The starting design is an antibody Fv set against the helical, largely acidic surface of acyl carrier protein.

Target sequence: MLEQIKKMVADNLGVEESKITENASFKDDLGADSLDLFELTMALEDEYGIEIPSEDLEKIVTVGDVVEYVNAHKE

Starting design: VH: EVQLVESGGGLVQPKGSLKLSCAASGFTFSDYLMNWVRQAPGKGLEWVARINRAKFGSATYYADSVKDRFTISRDDSQSMLYLQMNNLKTEDTAMYYCVRQAVLRLGLGVVSYLEYWGQGTLVTVSA VL: DIQMTQSTSSLSASLGDRVTISCRASQDISNYLNWYQQKPDGTVKVLIYYTSRLQSGVPSRFSGSGSGTDYSLTISNLEQEDIATYFCQQTDRRSGTFGGGTKLEIK

Computed backbone of the complex, before any changes:
């Protein structure tokens, strides 16, 4: 799970996978802008067959938050 | 000045095909997500398709009503958006709008809206 | 998917009136709601995004409010150019569904 999500984040943000840790902040550590996050969200929804409401994105700050969210909702 | 000009609409028979074009100018086309939105005569607005920026693969998304029949694509070198429509049905009769999407940060959240709309091109599917 | 309902399909009002157009979502959309204006010639523009944020260049007589499932567009001091159909759209989901529209006529 975590390694798959790291690859998706690396591919969608154009950053080295080595810079991606569970505590990495999309905004502050990985430099994601609004379009990056919107597009990454759609990629996550497709990959895991889930919907991520815009209100839930307000709570997703780090790569670790994505892992938790996907684990809680993909079942 | 932002401009979006659709073309390629017309009269087509059921099960036929048609390709719509949208010429964009006045902005850096490759920086934006683009959409098609349609409106059947006397009806409301319906989102049809979205295409992401080419930066990491130009992913495409479709409304269930058109999935597997319509294909959205873009040519960033020509600033063109396309909609290939196959196996057309009478319920596909509509004005088709080319639309530029705005996506903004709001605190930690992401807000989007359909910022600029073309004048539309009419597609009529009739026997 | 989230259904958006504009219960009033057509509305008549006089110049200078204050008009309120309602929009209801089938579930909580947490203020992720936009308003669009479609003029009689078919041209469409965004008026308001995220419930109450006014798009640049839109007159201040337009305002938006609401929360949860219930949202409104208000036009104060109605003008002739406000003859149009008004659509709400939720964006809490990427599919972005629209309401059925409310046609505003001056009379």
């Amino acid at each position: 799970m975590l390694e798959q999500i790291k690859k998706m984040v690396a591919d969608n943000l154009g950053v080295e996978e080595s810079k991606i840790t569970e505590n990495a902040s999309f905004k502050d550590d990985l430099g994601a802008d609004s379009l990056d996050l919107f597009e990454l969200t759609m990629a996550l929804e497709d990959e895991y067959g889930i919907e991520i409401p815009s209100e839930d994105l307000e709570k997703i700050v780090t790569v670790g938050d994505v892992v938790e969210y996907v684990n809680a909702h993909k079942e | 000045e932002v401009q979006l000009v659709e073309s390629g609409g017309g009269l087509v028979q059921p099960k036929g095909s048609l390709k719509l074009s949208c010429a964009a100018s006045g902005f850096t086309f490759s920086d934006y997500l683009m959409n098609w939105v349609r409106q059947a005569p006397g009806k409301g607005l319906e989102w049809v398709a979205r295409i992401n920026r080419a930066k990491f693969g130009s992913a495409t998304y479709y409304a269930d009503s058109v999935k597997d029949r319509f294909t959205i694509s873009r040519d960033d070198s020509q600033s063109m958006l396309y909609l290939q429509m196959n196996n057309l049905k009478t319920e596909d009769t509509a004005m088709y709008y080319c639309v530029r999407q705005a996506v903004l940060r709001l605190g930690l959240g992401v807000v989007s809206y359909l910022e600029y709309w073309g004048q539309g091109t009419l597609v009529t599917v009739s026997a | 998917d989230i259904q958006m309902t504009q219960s009033t399909s057509s509305l008549s009002a006089s110049l200078g009136d204050r008009v309120t157009i309602s929009c209801r979502a089938s579930q909580d959309i947490s203020n992720y709601l936009n308003w669009y204006q479609q003029k009689p010639d078919g041209t469409v523009k965004v008026l308001i995004y995220y419930t109450s944020r006014l798009q640049s260049g839109v007159p201040s007589r337009f305002s938006g409010s609401g929360s949860g499932t219930d949202y409104s567009l208000t036009i104060s001091n109605l003008e002739q150019e406000d003859i149009a159909t008004y659509f709400c759209q939720q964006t809490d989901r990427r599919s972005g569904t629209f309401g059925g529209g409310t046609k505003l006529e001056i009379k």

The heavy chain covers target Leu35, Phe38 and Met42, while the light chain meets the stretch around target Ser54. Heavy Arg53 forms salt bridges with target Asp36 and Glu39, and light Arg94 with target Glu45.

Binder residues are marked heavy or light, and all others are the target's. Numbering runs sequentially along each chain. All structures and binding changes are computed, and none is confirmed by measurement. Each candidate is built on the parent, the best design so far.

Is a candidate with heavy Arg53 to Leu, heavy Arg105 to Thr, heavy Val110 to Gly and light Tyr32 to Trp a stronger or weaker binder than the parent?

Result: Predicted to be far weaker. No reliable pose emerges, so new contacts are unknown. Giving up heavy Arg53's salt bridges and heavy Val110's packing against Leu37 and Phe38 may contribute.

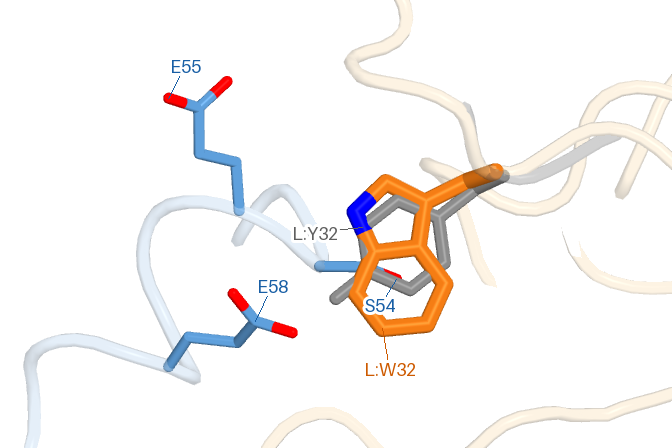
Light Tyr32 to Trp near Ser54, Glu55 and Glu58, with the old side chain gray, the new orange and target residues blue. Here and below, any dashes link polar atoms that lie close in one sampled model; some don't hold up in repeat predictions, and the text doesn't count them.

Should we expect heavy Arg53 to Ile with heavy Gly109 to Thr to keep, gain or lose binding?

Result: Likely to lose a great deal. The threonine meets Glu58, but the isoleucine only grazes Leu35 and cannot pair with Asp36 or Glu39. The pose shifts, taking heavy Arg50 off Phe38 and Met42.

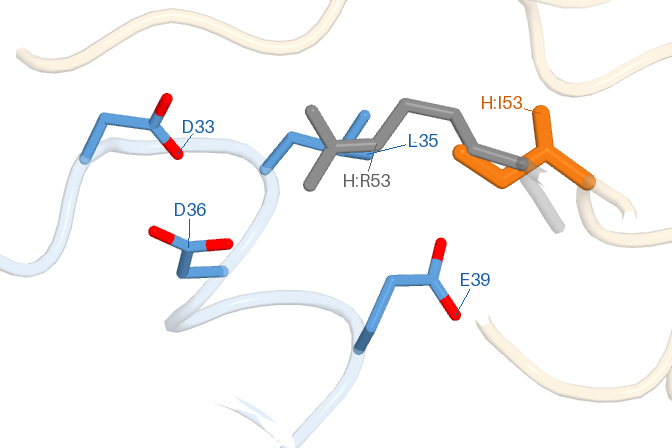
Heavy Arg53 to Ile beside Leu35, Asp36 and Glu39.

Would heavy Leu108 to Tyr be worth keeping?

Result: Yes, predicted binding improves, and this becomes the parent. Leucine rests against Glu58, whereas tyrosine reaches Lys27 and Val61 and hydrogen-bonds to Asp28. A ring tipped with a hydroxyl seems to suit this partly polar patch.

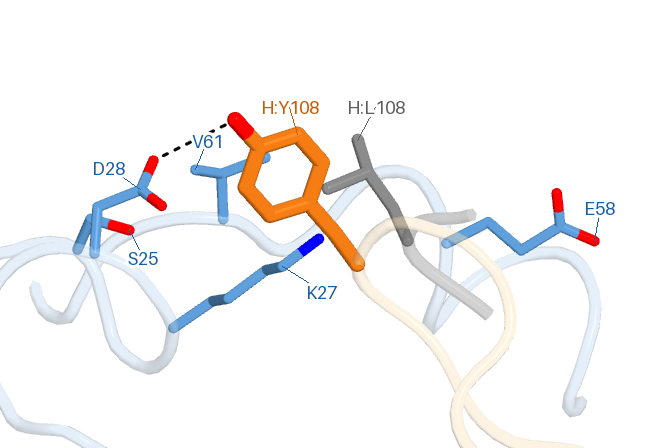
Heavy Leu108 to Tyr among Lys27, Asp28, Glu58 and Val61.

True or false: heavy Leu104 to Met with heavy Gly109 to Thr strengthens binding?

Result: False; modelled binding gets much weaker. Methionine, like leucine, only brushes Ser34. Threonine presses against Glu58, while heavy Tyr108 loses Lys27 and Asp28, so replacing the flexible glycine may distort the loop.

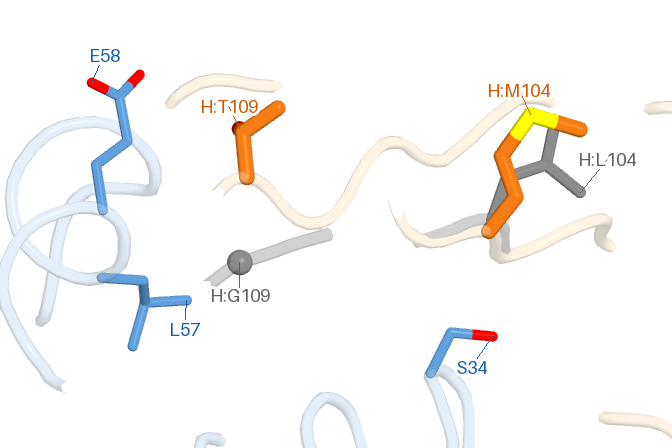
Heavy Gly109 to Thr and heavy Leu104 to Met, with Ser34, Leu57 and Glu58.

Does heavy Asp31 to Ile with light Asp92 to Trp improve, impair or maintain binding?

Result: It is predicted to impair it severely. Heavy position 31 hardly reaches Leu35 either way. Tryptophan replaces a like-charge approach to Glu55 with packing and a hydrogen bond, but light Arg93 loses Pro53 and light Arg94 loses Ser54. Its bulk may unsettle these neighbours.

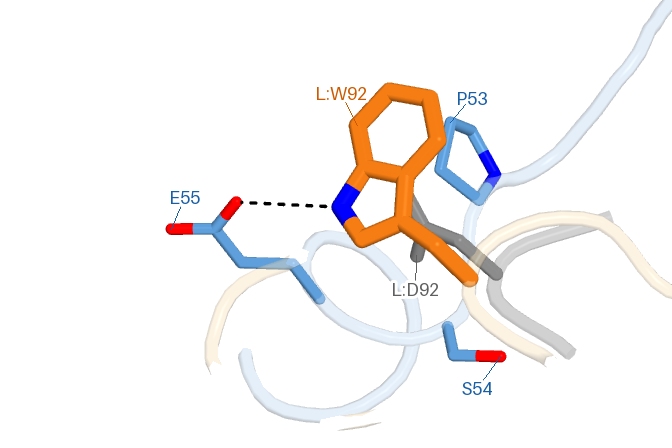
Light Asp92 to Trp beside Pro53, Ser54 and Glu55.

Is binding stronger or weaker with heavy Asn52 to Tyr, heavy Phe56 to Thr, heavy Val103 to Phe and light Tyr32 to Arg?

Result: Far weaker, by prediction. The candidate cannot be placed with confidence. In the parent, heavy Val103 nestles against Ser34, Leu35 and Phe38, where phenylalanine might not fit, but any of the swaps could be responsible.

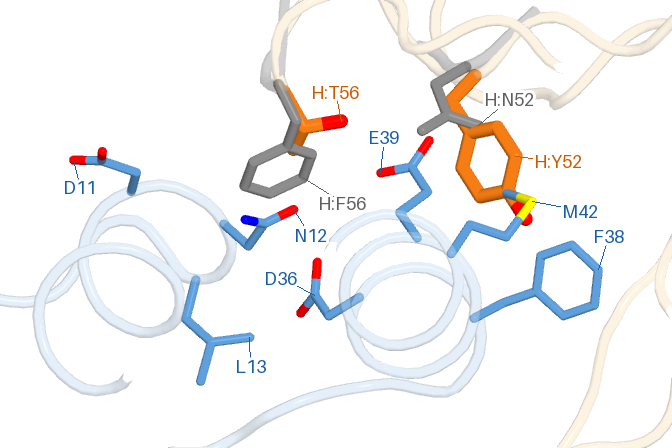
Heavy Phe56 to Thr and heavy Asn52 to Tyr, laid onto the parent's pose near Asn12, Leu13 and Glu39.

Can you tell me whether heavy Leu104 to Ile keeps, gains or loses binding?

Result: It is expected to keep it about level, and the parent stays. Both side chains merely skim Ser34, so their branching probably matters little.

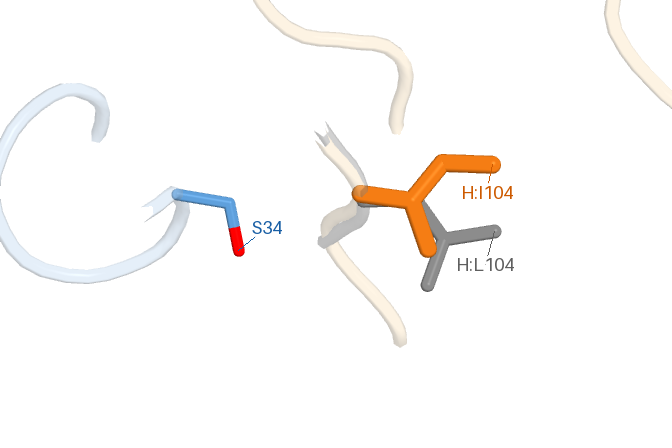
Heavy Leu104 to Ile next to Ser34.

Would it pay to adopt heavy Phe56 to Tyr, heavy Val103 to Asp, heavy Leu104 to Pro and heavy Gly109 to Ala?

Result: No, computed binding declines sharply. Tyrosine adds a hydrogen bond to Leu13's backbone, proline picks up Ser34 and Leu35, and alanine meets Glu58. Aspartate, however, holds none of valine's contacts, plausibly because charge is unwelcome beside Leu35 and Phe38.

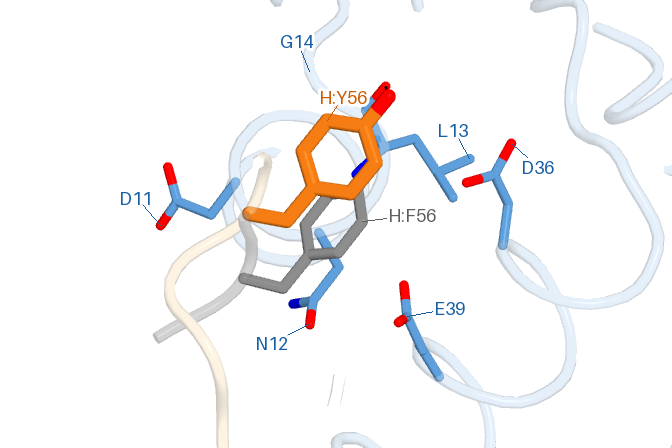
Heavy Phe56 to Tyr near Asn12, Leu13 and Gly14.

True or false: combining heavy Asn52 to Ser, heavy Leu104 to Ile, light Arg53 to Asn and light Asp92 to Thr strengthens binding?

Result: True, predicted binding improves, and all four carry forward. Serine adds a hydrogen bond to Glu39, and threonine removes a negative charge near Glu55 while preserving backbone bonding to Ser54. The other two make little or no contact. Heavy Tyr108 trades Lys27 and Asp28 for Glu58. No single swap can claim the gain.

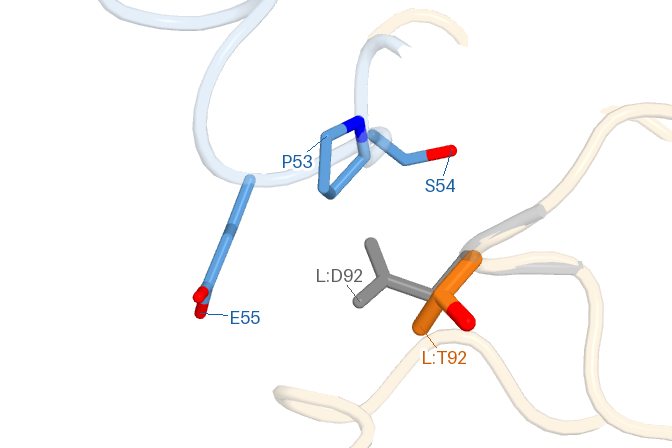
Light Asp92 to Thr alongside Pro53, Ser54 and Glu55.

What is your estimate for heavy Arg53 to Leu alone: does it improve, impair or maintain binding?

Result: It impairs predicted binding. Leucine still lies against Leu35 but forfeits the salt bridges to Asp36 and Glu39. This isolated swap suggests that hydrophobic contact cannot replace the charge pairing.

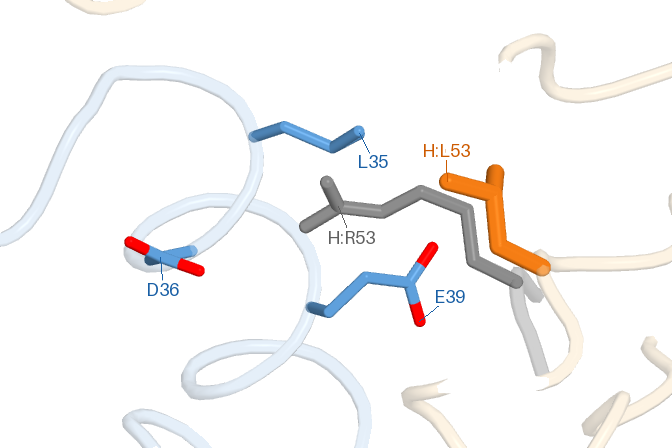
Heavy Arg53 to Leu with Leu35, Asp36 and Glu39.

Does heavy Leu33 to His with heavy Arg105 to Gly make a stronger or weaker binder?

Result: A much weaker one, as modelled. Histidine retains Phe38 and Glu39 but loses Leu35. Glycine gains a backbone hydrogen bond to Ser34 as heavy Val103 loses its own. Poorer hydrophobic cover or a rearranged loop could be the cause.

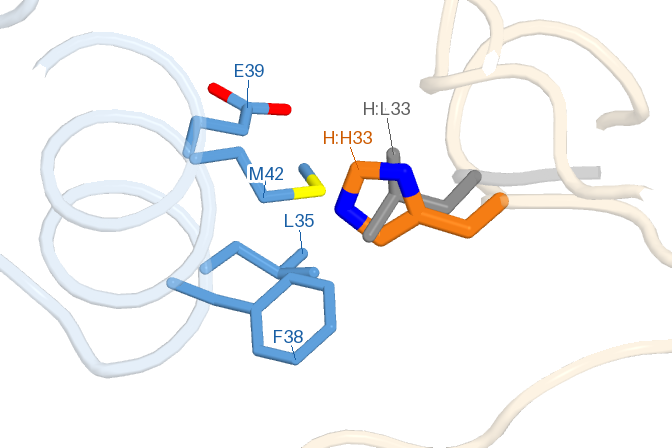
Heavy Leu33 to His among Leu35, Phe38, Glu39 and Met42.

Would you expect heavy Ser58 to Tyr with heavy Arg105 to Glu to keep, gain or lose binding?

Result: A gain is predicted, and both swaps enter the parent. Arginine only grazes Ser34 and Leu37, whereas glutamate forms a salt bridge with Lys27. Heavy position 58 makes no lasting contact before or after, so the bridge is the likelier explanation, though it is not tested alone.

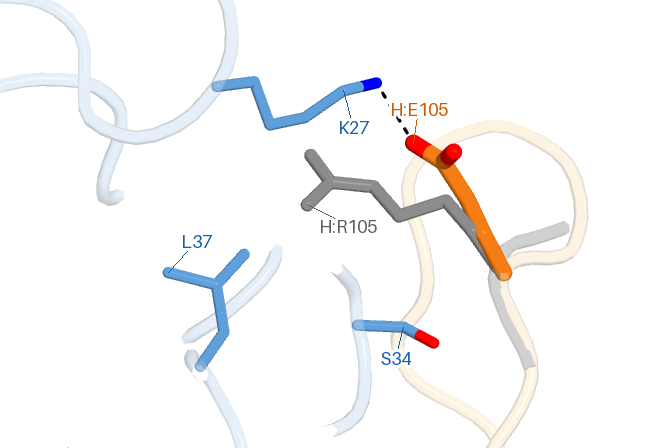
Heavy Arg105 to Glu with Lys27, Ser34 and Leu37.

Are heavy Arg53 to Leu, heavy Ile104 to Glu, light Ser30 to Arg and light Thr91 to Asn worth adopting together?

Result: No, predicted binding falls steeply. The new arginine pairs with Glu55, but leucine gives up the bridges to Asp36 and Glu39, asparagine loses the backbone bond to Ser54, and glutamate finds no steady partner. The pose shifts too, and one new bridge apparently cannot compensate.

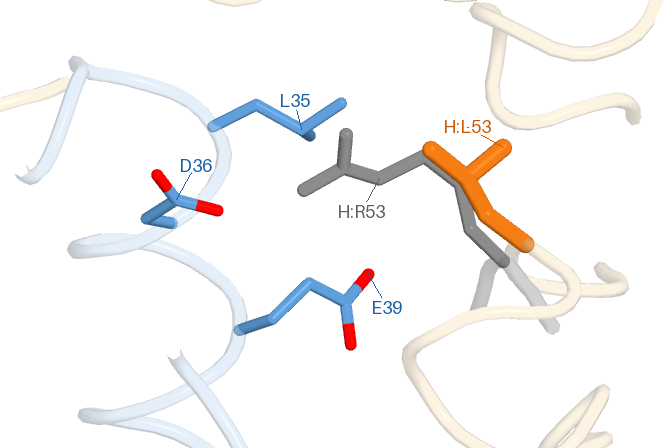
Heavy Arg53 to Leu near Leu35, Asp36 and Glu39.

True or false: heavy Arg53 to His with heavy Val110 to Asn strengthens binding?

Result: False; computed binding is far weaker. Histidine, shorter than arginine and mostly neutral, holds only Leu35. Asparagine hydrogen-bonds to Ser34's backbone but abandons valine's contacts with Leu37, Phe38 and Leu57. Both losses probably matter.

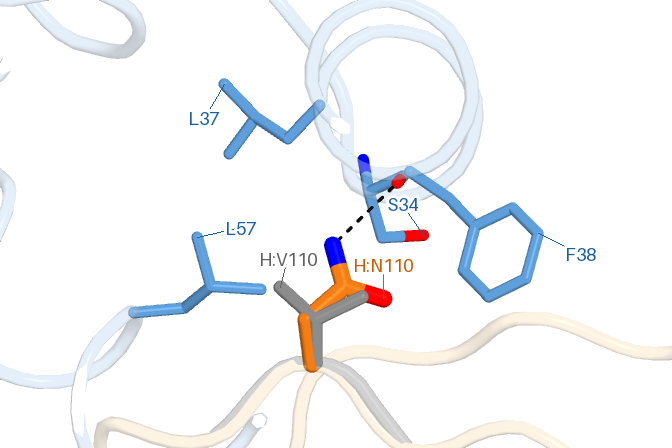
Heavy Val110 to Asn among Ser34, Leu37, Phe38 and Leu57.

Do heavy Ser52 to Leu, heavy Ser112 to Ala, light Thr92 to Ile and light Arg94 to Tyr improve, impair or maintain binding?

Result: They are expected to impair it greatly. Alanine keeps Phe38 and isoleucine keeps the backbone bonds to Ser54, but leucine loses the hydrogen bond to Glu39. Tyrosine surrenders arginine's salt bridge to Glu45 and hydrogen bonds to Ile52 and Ser54. These polar losses plausibly explain the drop.

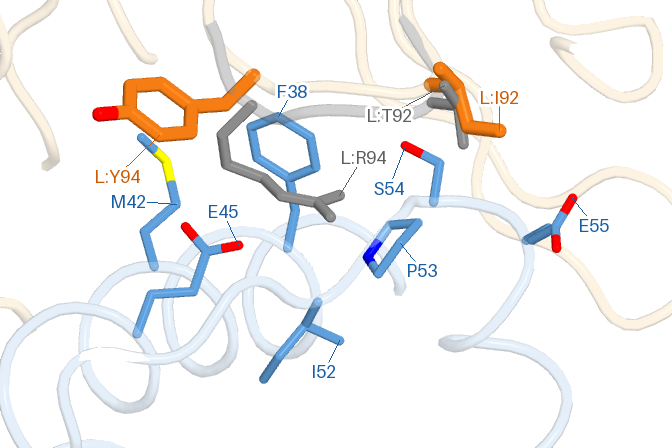
Light Arg94 to Tyr and light Thr92 to Ile, with Met42, Glu45, Ile52 and Ser54.

The best design carries heavy Asn52 to Ser, heavy Ser58 to Tyr, heavy Leu104 to Ile, heavy Arg105 to Glu, heavy Leu108 to Tyr, light Arg53 to Asn and light Asp92 to Thr. It is predicted to bind far better than the start, with a confidently modelled interface.

Final design: VH: EVQLVESGGGLVQPKGSLKLSCAASGFTFSDYLMNWVRQAPGKGLEWVARISRAKFGYATYYADSVKDRFTISRDDSQSMLYLQMNNLKTEDTAMYYCVRQAVIELGYGVVSYLEYWGQGTLVTVSA VL: DIQMTQSTSSLSASLGDRVTISCRASQDISNYLNWYQQKPDGTVKVLIYYTSNLQSGVPSRFSGSGSGTDYSLTISNLEQEDIATYFCQQTTRRSGTFGGGTKLEIK

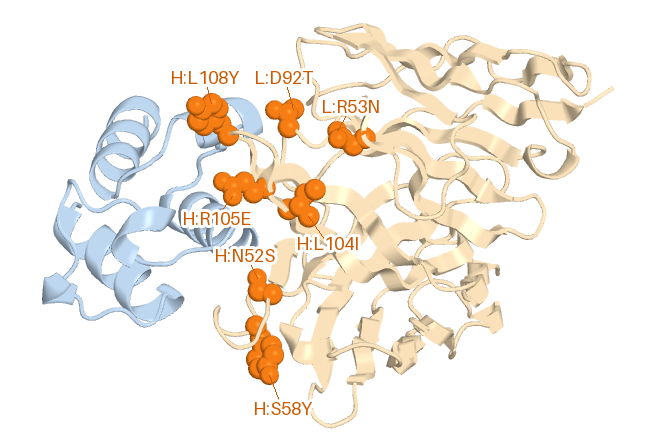
The final complex, with the target pale blue, the binder pale orange and side chains that differ from the start as orange spheres.

What does this target want from a binder? The predictions favor a hydrophobic centre, with heavy Leu33, heavy Val103 and heavy Val110 covering Leu35, Leu37 and Phe38. Around it they favor matched charges: heavy Arg53 at Asp36 and Glu39, light Arg94 at Glu45, and heavy Glu105 at Lys27. Tyrosine helps at heavy 108, and small, neutral hydroxyl side chains appear to suit heavy 52 and light 92.

The clearest thing to avoid is replacing heavy Arg53. Less certainly, because those swaps come in groups, the predictions disfavor polar or resized residues in the centre, anything larger than glycine at heavy 109, and losing light Arg94.